# Fitting a nanobody to the helices and loops of TsaE

How does a binder grip a surface that is oily in one place and charged right beside it? Burying nonpolar groups is favorable, but burying a carboxylate strips away water that another partner must replace. This site on TsaE, a tRNA threonylcarbamoyladenosine biosynthesis protein from Alphaproteobacteria, mixes partly nonpolar helices with loops rich in proline and aspartate.

Target sequence: MIACQLYDICLAECELEDEQATTALGKQLEPWLDVGDLIGLEGEMGAGKSVLARGLITSAMRRSDQPDADIPSPTYTLVQHYPRLSPDPDQARQDDEPCMIWHVDLWRIDTPEDVLEFGLEEAMAAKGDAICVIEWISKLGAFLPPHGLLISLTGAPANDHRKARFLVTSGYESYWRNMLGNAGILA

Starting nanobody: QVQLVESGGGLVQAGGSLRLSCAASGFTFSITEIHWYRQAPGKEREWVAAIALFLPITHYADSVKGRFTISRDNAKNTVYLQMNSLKPEDTAVYYCNVNAGYGHRRTKEYWGQGTQVTVSA

Here is the predicted structure of the unmutated complex.
């Protein structure tokens, strides 16, 4: 898998004892994401990619004007958008335009070029105005940007226990290590 | 506004135990971790332990690993530091601390007033 070869630096691992822990990981990470950040989710079907993504989006949605909105799987629609207000409620919003979270599921994509029709390349840009959470991110092939955080979920089929590995590319180690430290994943 | 209040300090003989509490109020979603620090007279403040607020992830300084246990009670918005096998070198003022922020940045730091722990030989 060519795209994943660039994400060869593992910053951390954590154990997720059940689905509730996978959801909690999403909630733990979300406040520390910056506009322009890219989260890639990898793992076999049923590994918890959607569960983690929904935990992250739920954290953001609790601060929005739609705190109880459904978070459907984007497997068939490819993309769902969610508003994200500042995670620091003691600060005035820093601009009048809220960040959008793009929840993307690339399971059904046949070629990487298909994502250009949805504006995903611009949304994933490091200077972009969104946060992207992308399931099956390896489907991007050569379009996979280098600045993301890839979360690889693995686990035994017999139980809900999962292991999360946090992978980055060369040159982005300090950026994501700082974020994972703030989020309490690293010391 | 986040406010942190420590309690549970006191005088204890070496080998004894104490349980410190950190009561937090004004919690927001941007707060994902609470730390304990300590400062002995004439020394720099040193990090002791940390706990994540959504996952059961804990971290300890080498000097306390195996003797101290950090835990939390979300219903009471309280974090605990169980200190066992105390030594005279554990004597310090103990503080709880929160770094609040947005994105990859820490924008505010909150400290409690501290609670004194004194371990006699």
């Amino acid at each position: 898998m060519i795209a994943c070869q660039l994400y060869d630096i593992c910053l951390a691992e954590c154990e997720l004892e059940d689905e509730q822990a996978t959801t909690a990981l999403g909630k733990q990470l979300e406040p520390w994401l910056d506009v322009g950040d890219l989260i890639g989710l990898e793992g076999e079907m049923g590994a918890g990619k959607s569960v983690l993504a929904r935990g992250l989006i739920t954290s953001a949605m609790r601060r929005s004007d739609q705190p109880d909105a459904d978070i459907p799987s984007p497997t068939y629609t490819l993309v769902q958008h969610y508003p994200r207000l500042s995670p620091d409620p003691d600060q005035a919003r820093q601009d009048d335009e809220p960040c959008m979270i793009w929840h993307v599921d690339l399971w059904r994509i046949d070629t990487p070029e298909d994502v250009l029709e949805f504006g995903l390349e611009e949304a994933m840009a490091a200077k972009g105005d969104a946060i992207c959470v992308i399931e099956w991110i390896s489907k991007l092939g050569a379009f996979l940007p280098p600045h993301g955080l890839l979360i690889s979920l693995t686990g035994a089929p017999a139980n809900d226990h999962r292991k999360a590995r946090f992978l980055v590319t060369s040159g982005y180690e300090s950026y994501w290590r700082n974020m994972l430290g703030n989020a309490g994943i690293l010391a | 506004q986040v406010q942190l209040v420590e309690s549970g300090g006191g005088l204890v003989q070496a080998g004894g135990s104490l349980r410190l509490s950190c009561a937090a109020s004004g919690f927001t979603f941007s707060i994902t971790e609470i730390h304990w620090y300590r400062q002995a007279p004439g020394k720099e403040r040193e990090w002791v332990a940390a706990i994540a607020l959504f996952l059961p992830i804990t971290h300890y300084a080498d000097s306390v690993k195996g003797r101290f246990t950090i835990s939390r009670d979300n219903a009471k918005n309280t974090v605990y530091l169980q200190m066992n096998s105390l030594k005279p070198e554990d004597t310090a003022v103990y503080y709880c601390n929160v770094n609040a922020g947005y994105g990859h940045r820490r924008t505010k730091e909150y400290w409690g007033q501290g609670t004194q722990v004194t371990v006699s030989a």

Every structure and binding outcome here comes from computation, not experiment.

At the start, the binder's CDR1 loop sets Thr32 against target Gln28, Pro31 and Trp32. In CDR2, Phe54 and Leu55 cover the target helix around Ala24, while CDR3 reaches target Asp34 and Tyr175. Each variant is compared with the parent sequence, the best design so far. Substitutions always refer to the binder.

## p.Ser30Asp/p.Ile57Val

What do an acid in CDR1 and a smaller side chain in CDR2 do?

Result: Computed binding goes down, and the parent sequence stays. Binder Ser30 only grazes target Pro31 and Pro87, as Ile57 does target Cys14 and Ile185. The variant cannot be placed reliably, so the cause is unclear.

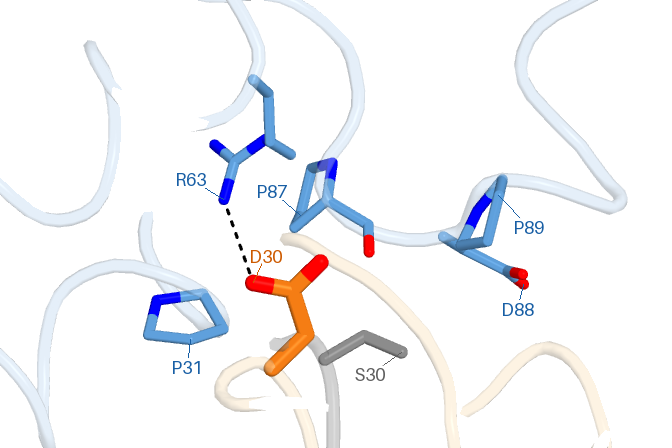
Position 30 in p.Ser30Asp, with the old side chain gray, the new one orange, and target residues including Pro31 and Pro87 blue. Here and below, any dashes link polar atoms that lie close in one sampled model; a bond that most other predictions lack is treated as absent in the text.

## p.Thr28Asn/p.Phe54Ile/p.Gly103Thr

What follows from one substitution in each loop?

Result: The set is predicted to impair binding severely and is dropped. In the parent sequence, Phe54 lies against target Ala24, Lys27 and Gln28, and Gly103 shares a backbone hydrogen bond with target Pro31. Branching near the backbone might disturb either, but no dependable model shows it.

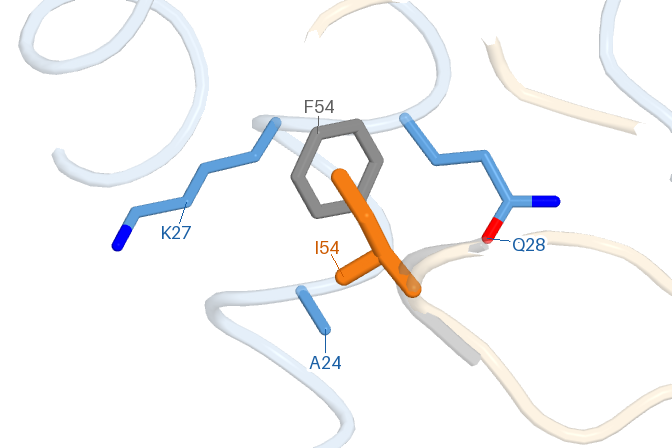
The p.Phe54Ile substitution beside target Ala24, Lys27 and Gln28.

## p.Ser30Pro/p.Leu53Trp/p.Gly101Pro

How do two prolines and a tryptophan fare?

Result: Computed binding goes up sharply, and all three join the parent sequence. Binder Pro101 nestles against target Pro31, Trp32 and Pro87, which glycine only brushed. Binder Pro30 has no steady contact, and Trp53 skims target Gln28. The nanobody shifts, bringing Ala100 onto target Pro89 and costing His104 its hydrogen bonds to target Asp37 and Tyr175. Better packing and stiffer loops may both contribute.

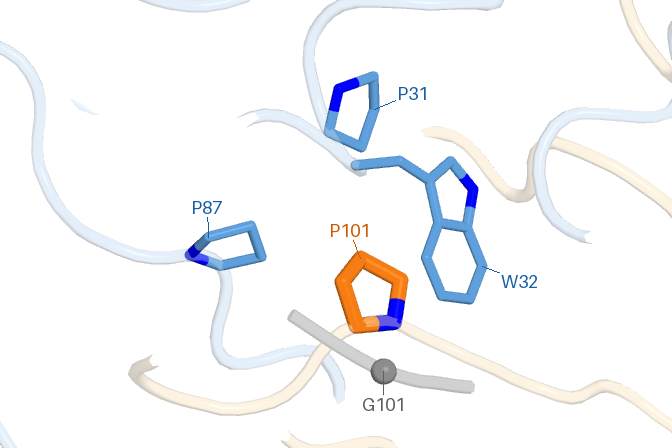
The p.Gly101Pro substitution among target Pro31, Trp32 and Pro87.

## p.Thr28Ile/p.Phe29Ile/p.Arg105Met

What if these three side chains all become aliphatic?

Result: The variant is far inferior by the score and is set aside. Binder Arg105 forms a salt bridge with target Asp37 and hydrogen bonds with Asp34, Val35 and Tyr175, whereas methionine merely rests against Tyr175. Binder position 28 loses its backbone hydrogen bond to target Pro89, and position 29 lets go of target Pro87 and Asp88. Any of these losses could matter.

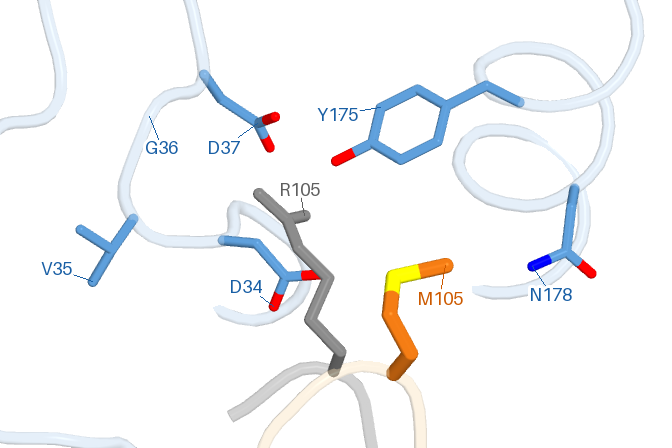
The p.Arg105Met substitution near target Asp34, Asp37 and Tyr175.

## p.Pro101Met

How does a flexible chain compare with the proline ring?

Result: Computed binding goes down steeply, so binder Pro101 stays. Its compact ring fits against target Pro31, Trp32 and Pro87. Methionine may be too long or leave the loop too loose, though its placement is uncertain.

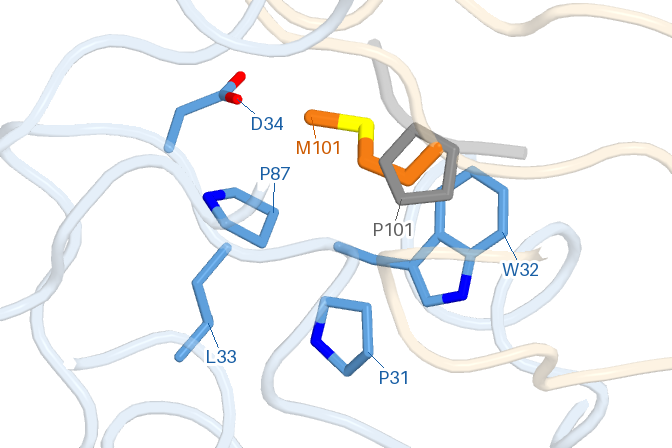
The p.Pro101Met substitution with target Pro31, Trp32 and Pro87.

## p.Ala52Tyr/p.Tyr102Leu/p.Arg105Tyr

What happens when two tyrosines arrive and another leaves?

Result: This is predicted to impair binding greatly, and the parent sequence stands. Binder Ala52 and Tyr102 make only glancing contacts beforehand, while Arg105 has a salt bridge to target Asp37 that tyrosine cannot form. Without a trustworthy structure, that loss is only a suspect.

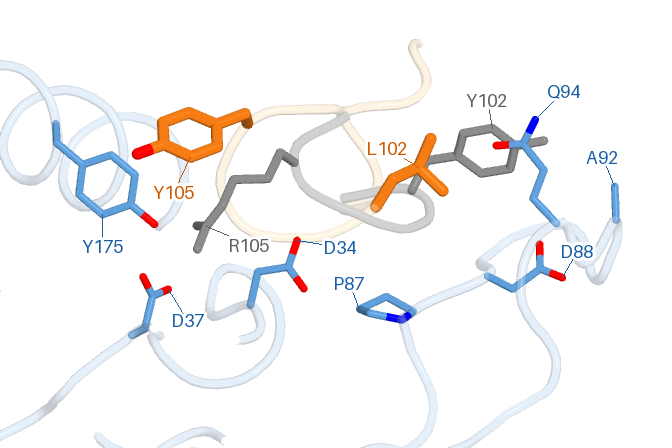
The p.Arg105Tyr and p.Tyr102Leu substitutions, overlaid on the earlier pose, near target Asp37, Pro87 and Tyr175.

## p.Ala52Met/p.Arg105Met

How does methionine do at two of those positions?

Result: By the score it is far inferior, and neither substitution is kept. No reliable arrangement emerges. The charge facing target Asp37 is gone again, although crowding at binder position 52 is also possible.

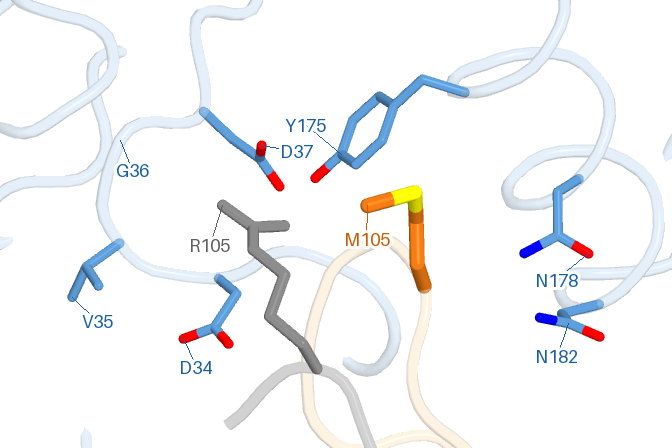
The p.Arg105Met substitution, overlaid on the earlier pose, by target Asp34, Asp37 and Tyr175.

## p.Phe54Leu/p.Asn99Val

What comes of leucine in CDR2 and valine in CDR3?

Result: The pair is predicted to improve binding and is carried forward. Binder Leu54 gives up target Ala24 but still meets Lys27 and Gln28. Val99, like the asparagine it replaces, only grazes target Trp32 and Asn182. The benefit may be indirect: binder Thr32 gains a hydrogen bond to the backbone of target Asn182, and Ala52 settles against target Gly184.

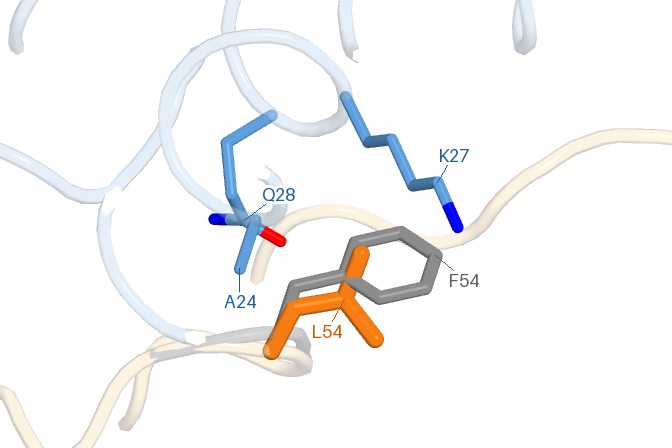
The p.Phe54Leu substitution beside target Ala24, Lys27 and Gln28.

## p.Leu55Ala/p.Arg105Ile

What if a leucine shrinks and the arginine becomes isoleucine?

Result: Computed binding goes down heavily, and the variant is discarded. Alanine probably cannot match binder Leu55 in covering target Ala21, Ala24 and Leu25, and isoleucine cannot make Arg105's salt bridges to target Asp34 and Asp37. The modelled complex is too uncertain to say more.

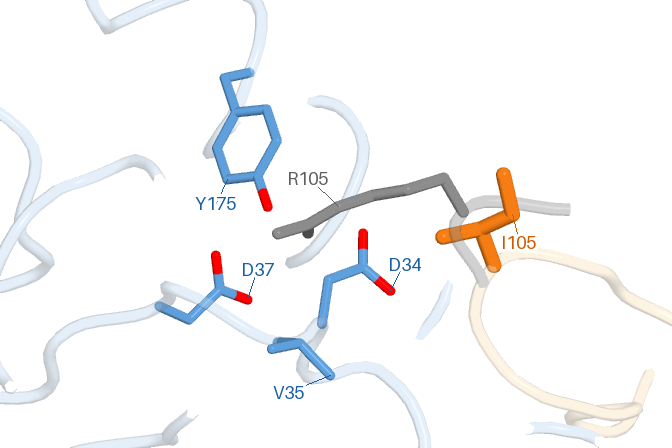
The p.Arg105Ile substitution with target Asp34, Val35, Asp37 and Tyr175.

## p.His59Phe/p.Ala100Glu/p.Lys108Arg

How do a different ring, a new acid and a different base combine?

Result: They are far inferior by the score, and none is retained. The binder shifts, and Phe59 touches the target's C-terminal stretch without histidine's hydrogen bond to the Gly184 backbone. Binder Glu100 loses alanine's contact with target Pro89. Lys108's salt bridge to target Asp90 gives way to an arginine near target Arg93, where repulsion is plausible.

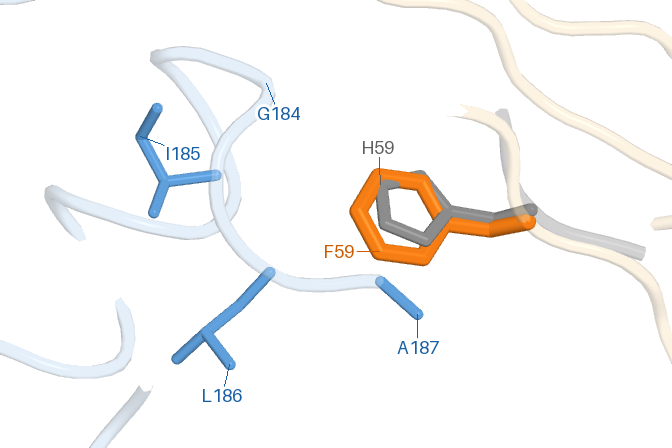
The p.His59Phe substitution along target Gly184 to Ala187.

## p.Tyr102Ser

Does it matter whether this hydroxyl comes with a ring?

Result: Computed binding is essentially unchanged, and the parent sequence keeps tyrosine. Serine trades packing against target Pro89 for a hydrogen bond to Asp88, perhaps an even exchange.

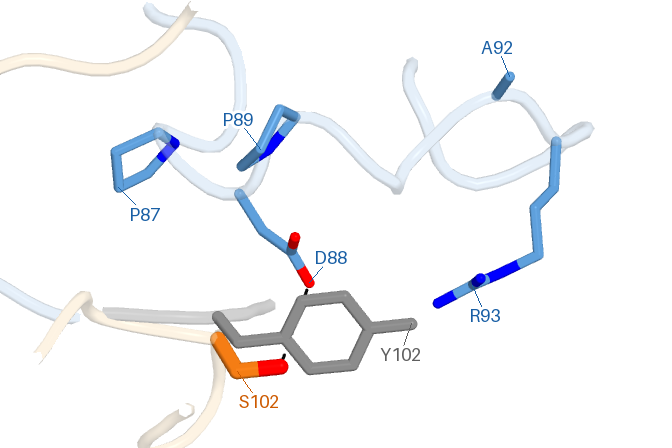
The p.Tyr102Ser substitution near target Pro87, Asp88 and Pro89.

## p.Thr32Tyr

What does a large aromatic do in this threonine's place?

Result: It is predicted to impair binding, so binder Thr32 remains. Tyrosine leans on target Pro31 and Trp32 but lacks threonine's hydrogen bonds to target Gln28, Trp32 and Asn182. New CDR2 contacts apparently do not compensate.

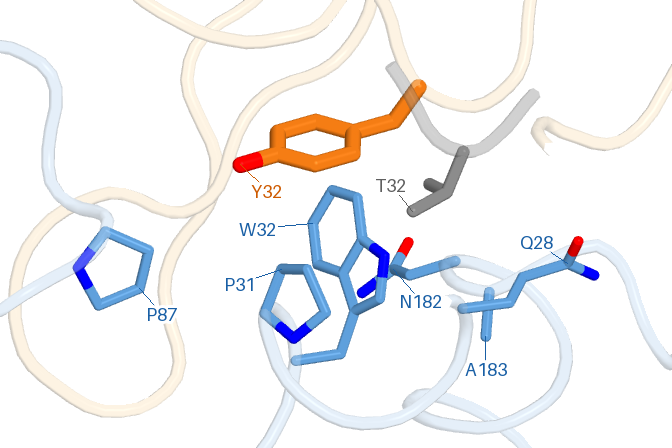
The p.Thr32Tyr substitution among target Gln28, Pro31, Trp32 and Asn182.

## p.Phe29Ala/p.Leu55Ile/p.His104Ser

What if two rings go and a leucine's branch moves?

Result: Computed binding goes far down, leaving the parent sequence in place. There, binder Phe29 meets target Pro89, Leu55 covers the target helix at Ala24, and His104 hydrogen-bonds to target Asp34. The variant has no well-defined placement, so which loss matters is unknown.

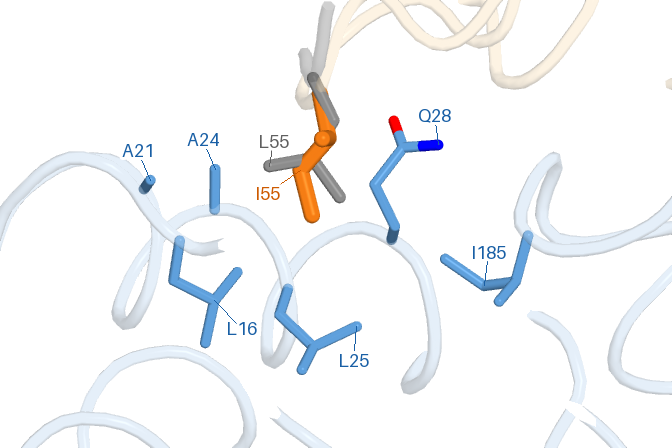
The p.Leu55Ile substitution, overlaid on the earlier pose, by target Ala21, Ala24 and Leu25.

## p.Phe29Val

How does valine compare with phenylalanine here?

Result: Valine is far inferior by the score and is not adopted. It still reaches target Pro89 and adds Pro87, so local contacts do not explain the drop. Binder Thr32 and His59 lose hydrogen bonds to target Gln28 and Gly184 respectively, suggesting that the ring helps seat the wider interface.

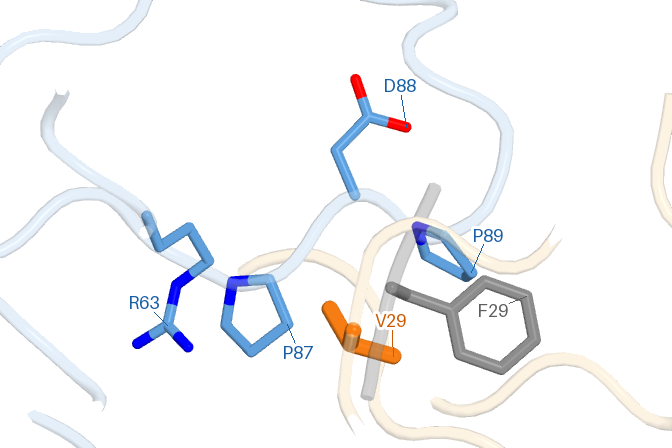
The p.Phe29Val substitution beside target Pro87, Asp88 and Pro89.

## p.Trp53Leu

What happens when position 53 returns to leucine?

Result: Computed binding goes down, so tryptophan stays. Both residues merely skim target Gln28, but with leucine, binder Thr32 loses its hold on target Asn182 and Ala183. Tryptophan may act by supporting its neighbors.

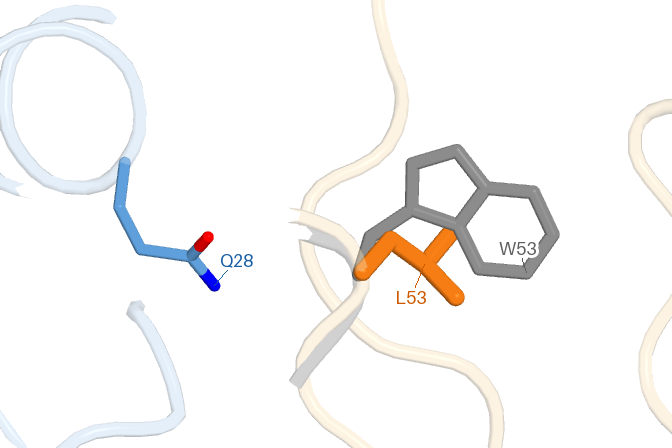
The p.Trp53Leu substitution next to target Gln28.

## p.Glu33Ser

What does swapping an acid for a small hydroxyl do?

Result: The variant is superior by the score and becomes the parent sequence. Glutamate rests against target Gly184, which serine hardly reaches. Some contacts lapse elsewhere, but binder Trp47, Ile57 and Val99 gain target Ala187, Cys14 and Trp32 respectively. Removing a partly buried charge may let the surfaces settle together.

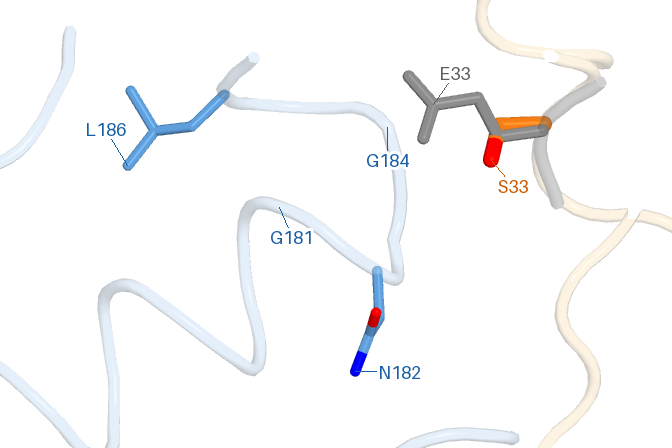
The p.Glu33Ser substitution near target Asn182, Gly184 and Leu186.

## The resulting design

The best design carries p.Ser30Pro/p.Glu33Ser/p.Leu53Trp/p.Phe54Leu/p.Asn99Val/p.Gly101Pro. It is far superior to the start by the score, and its interface is predicted with confidence.

Final sequence: QVQLVESGGGLVQAGGSLRLSCAASGFTFPITSIHWYRQAPGKEREWVAAIAWLLPITHYADSVKGRFTISRDNAKNTVYLQMNSLKPEDTAVYYCNVVAPYGHRRTKEYWGQGTQVTVSA

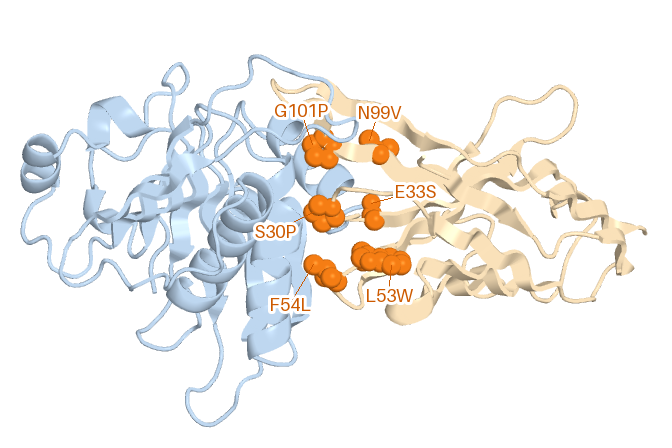
The whole final complex, with the target pale blue, the binder pale orange, and side chains that differ from the start as orange spheres.

## What this target wants

On the nonpolar patches, the predictions favor particular shapes: binder Pro101 against target Pro31, Trp32 and Pro87, and Phe29 against target Pro89. They also favor tryptophan over leucine at binder position 53 and serine over glutamate at 33, probably for indirect reasons. Binder Leu54 and Leu55 cover the target helix and Val99 meets target Trp32, though none is tested alone.

For the polar groups, they favor a small hydrogen-bonding residue, threonine, at binder position 32. They also appear to favor Arg105 facing target Asp37, Lys108 facing target Asp90, and His59 at the target's Gly184 backbone, although those three change only alongside other substitutions. Binder position 102 accepts tyrosine or serine.

The predictions argue against aromatic bulk at binder position 32, a long flexible chain at 101, a smaller side chain at 29 and, more tentatively, removing the positive charges that meet the target's aspartates.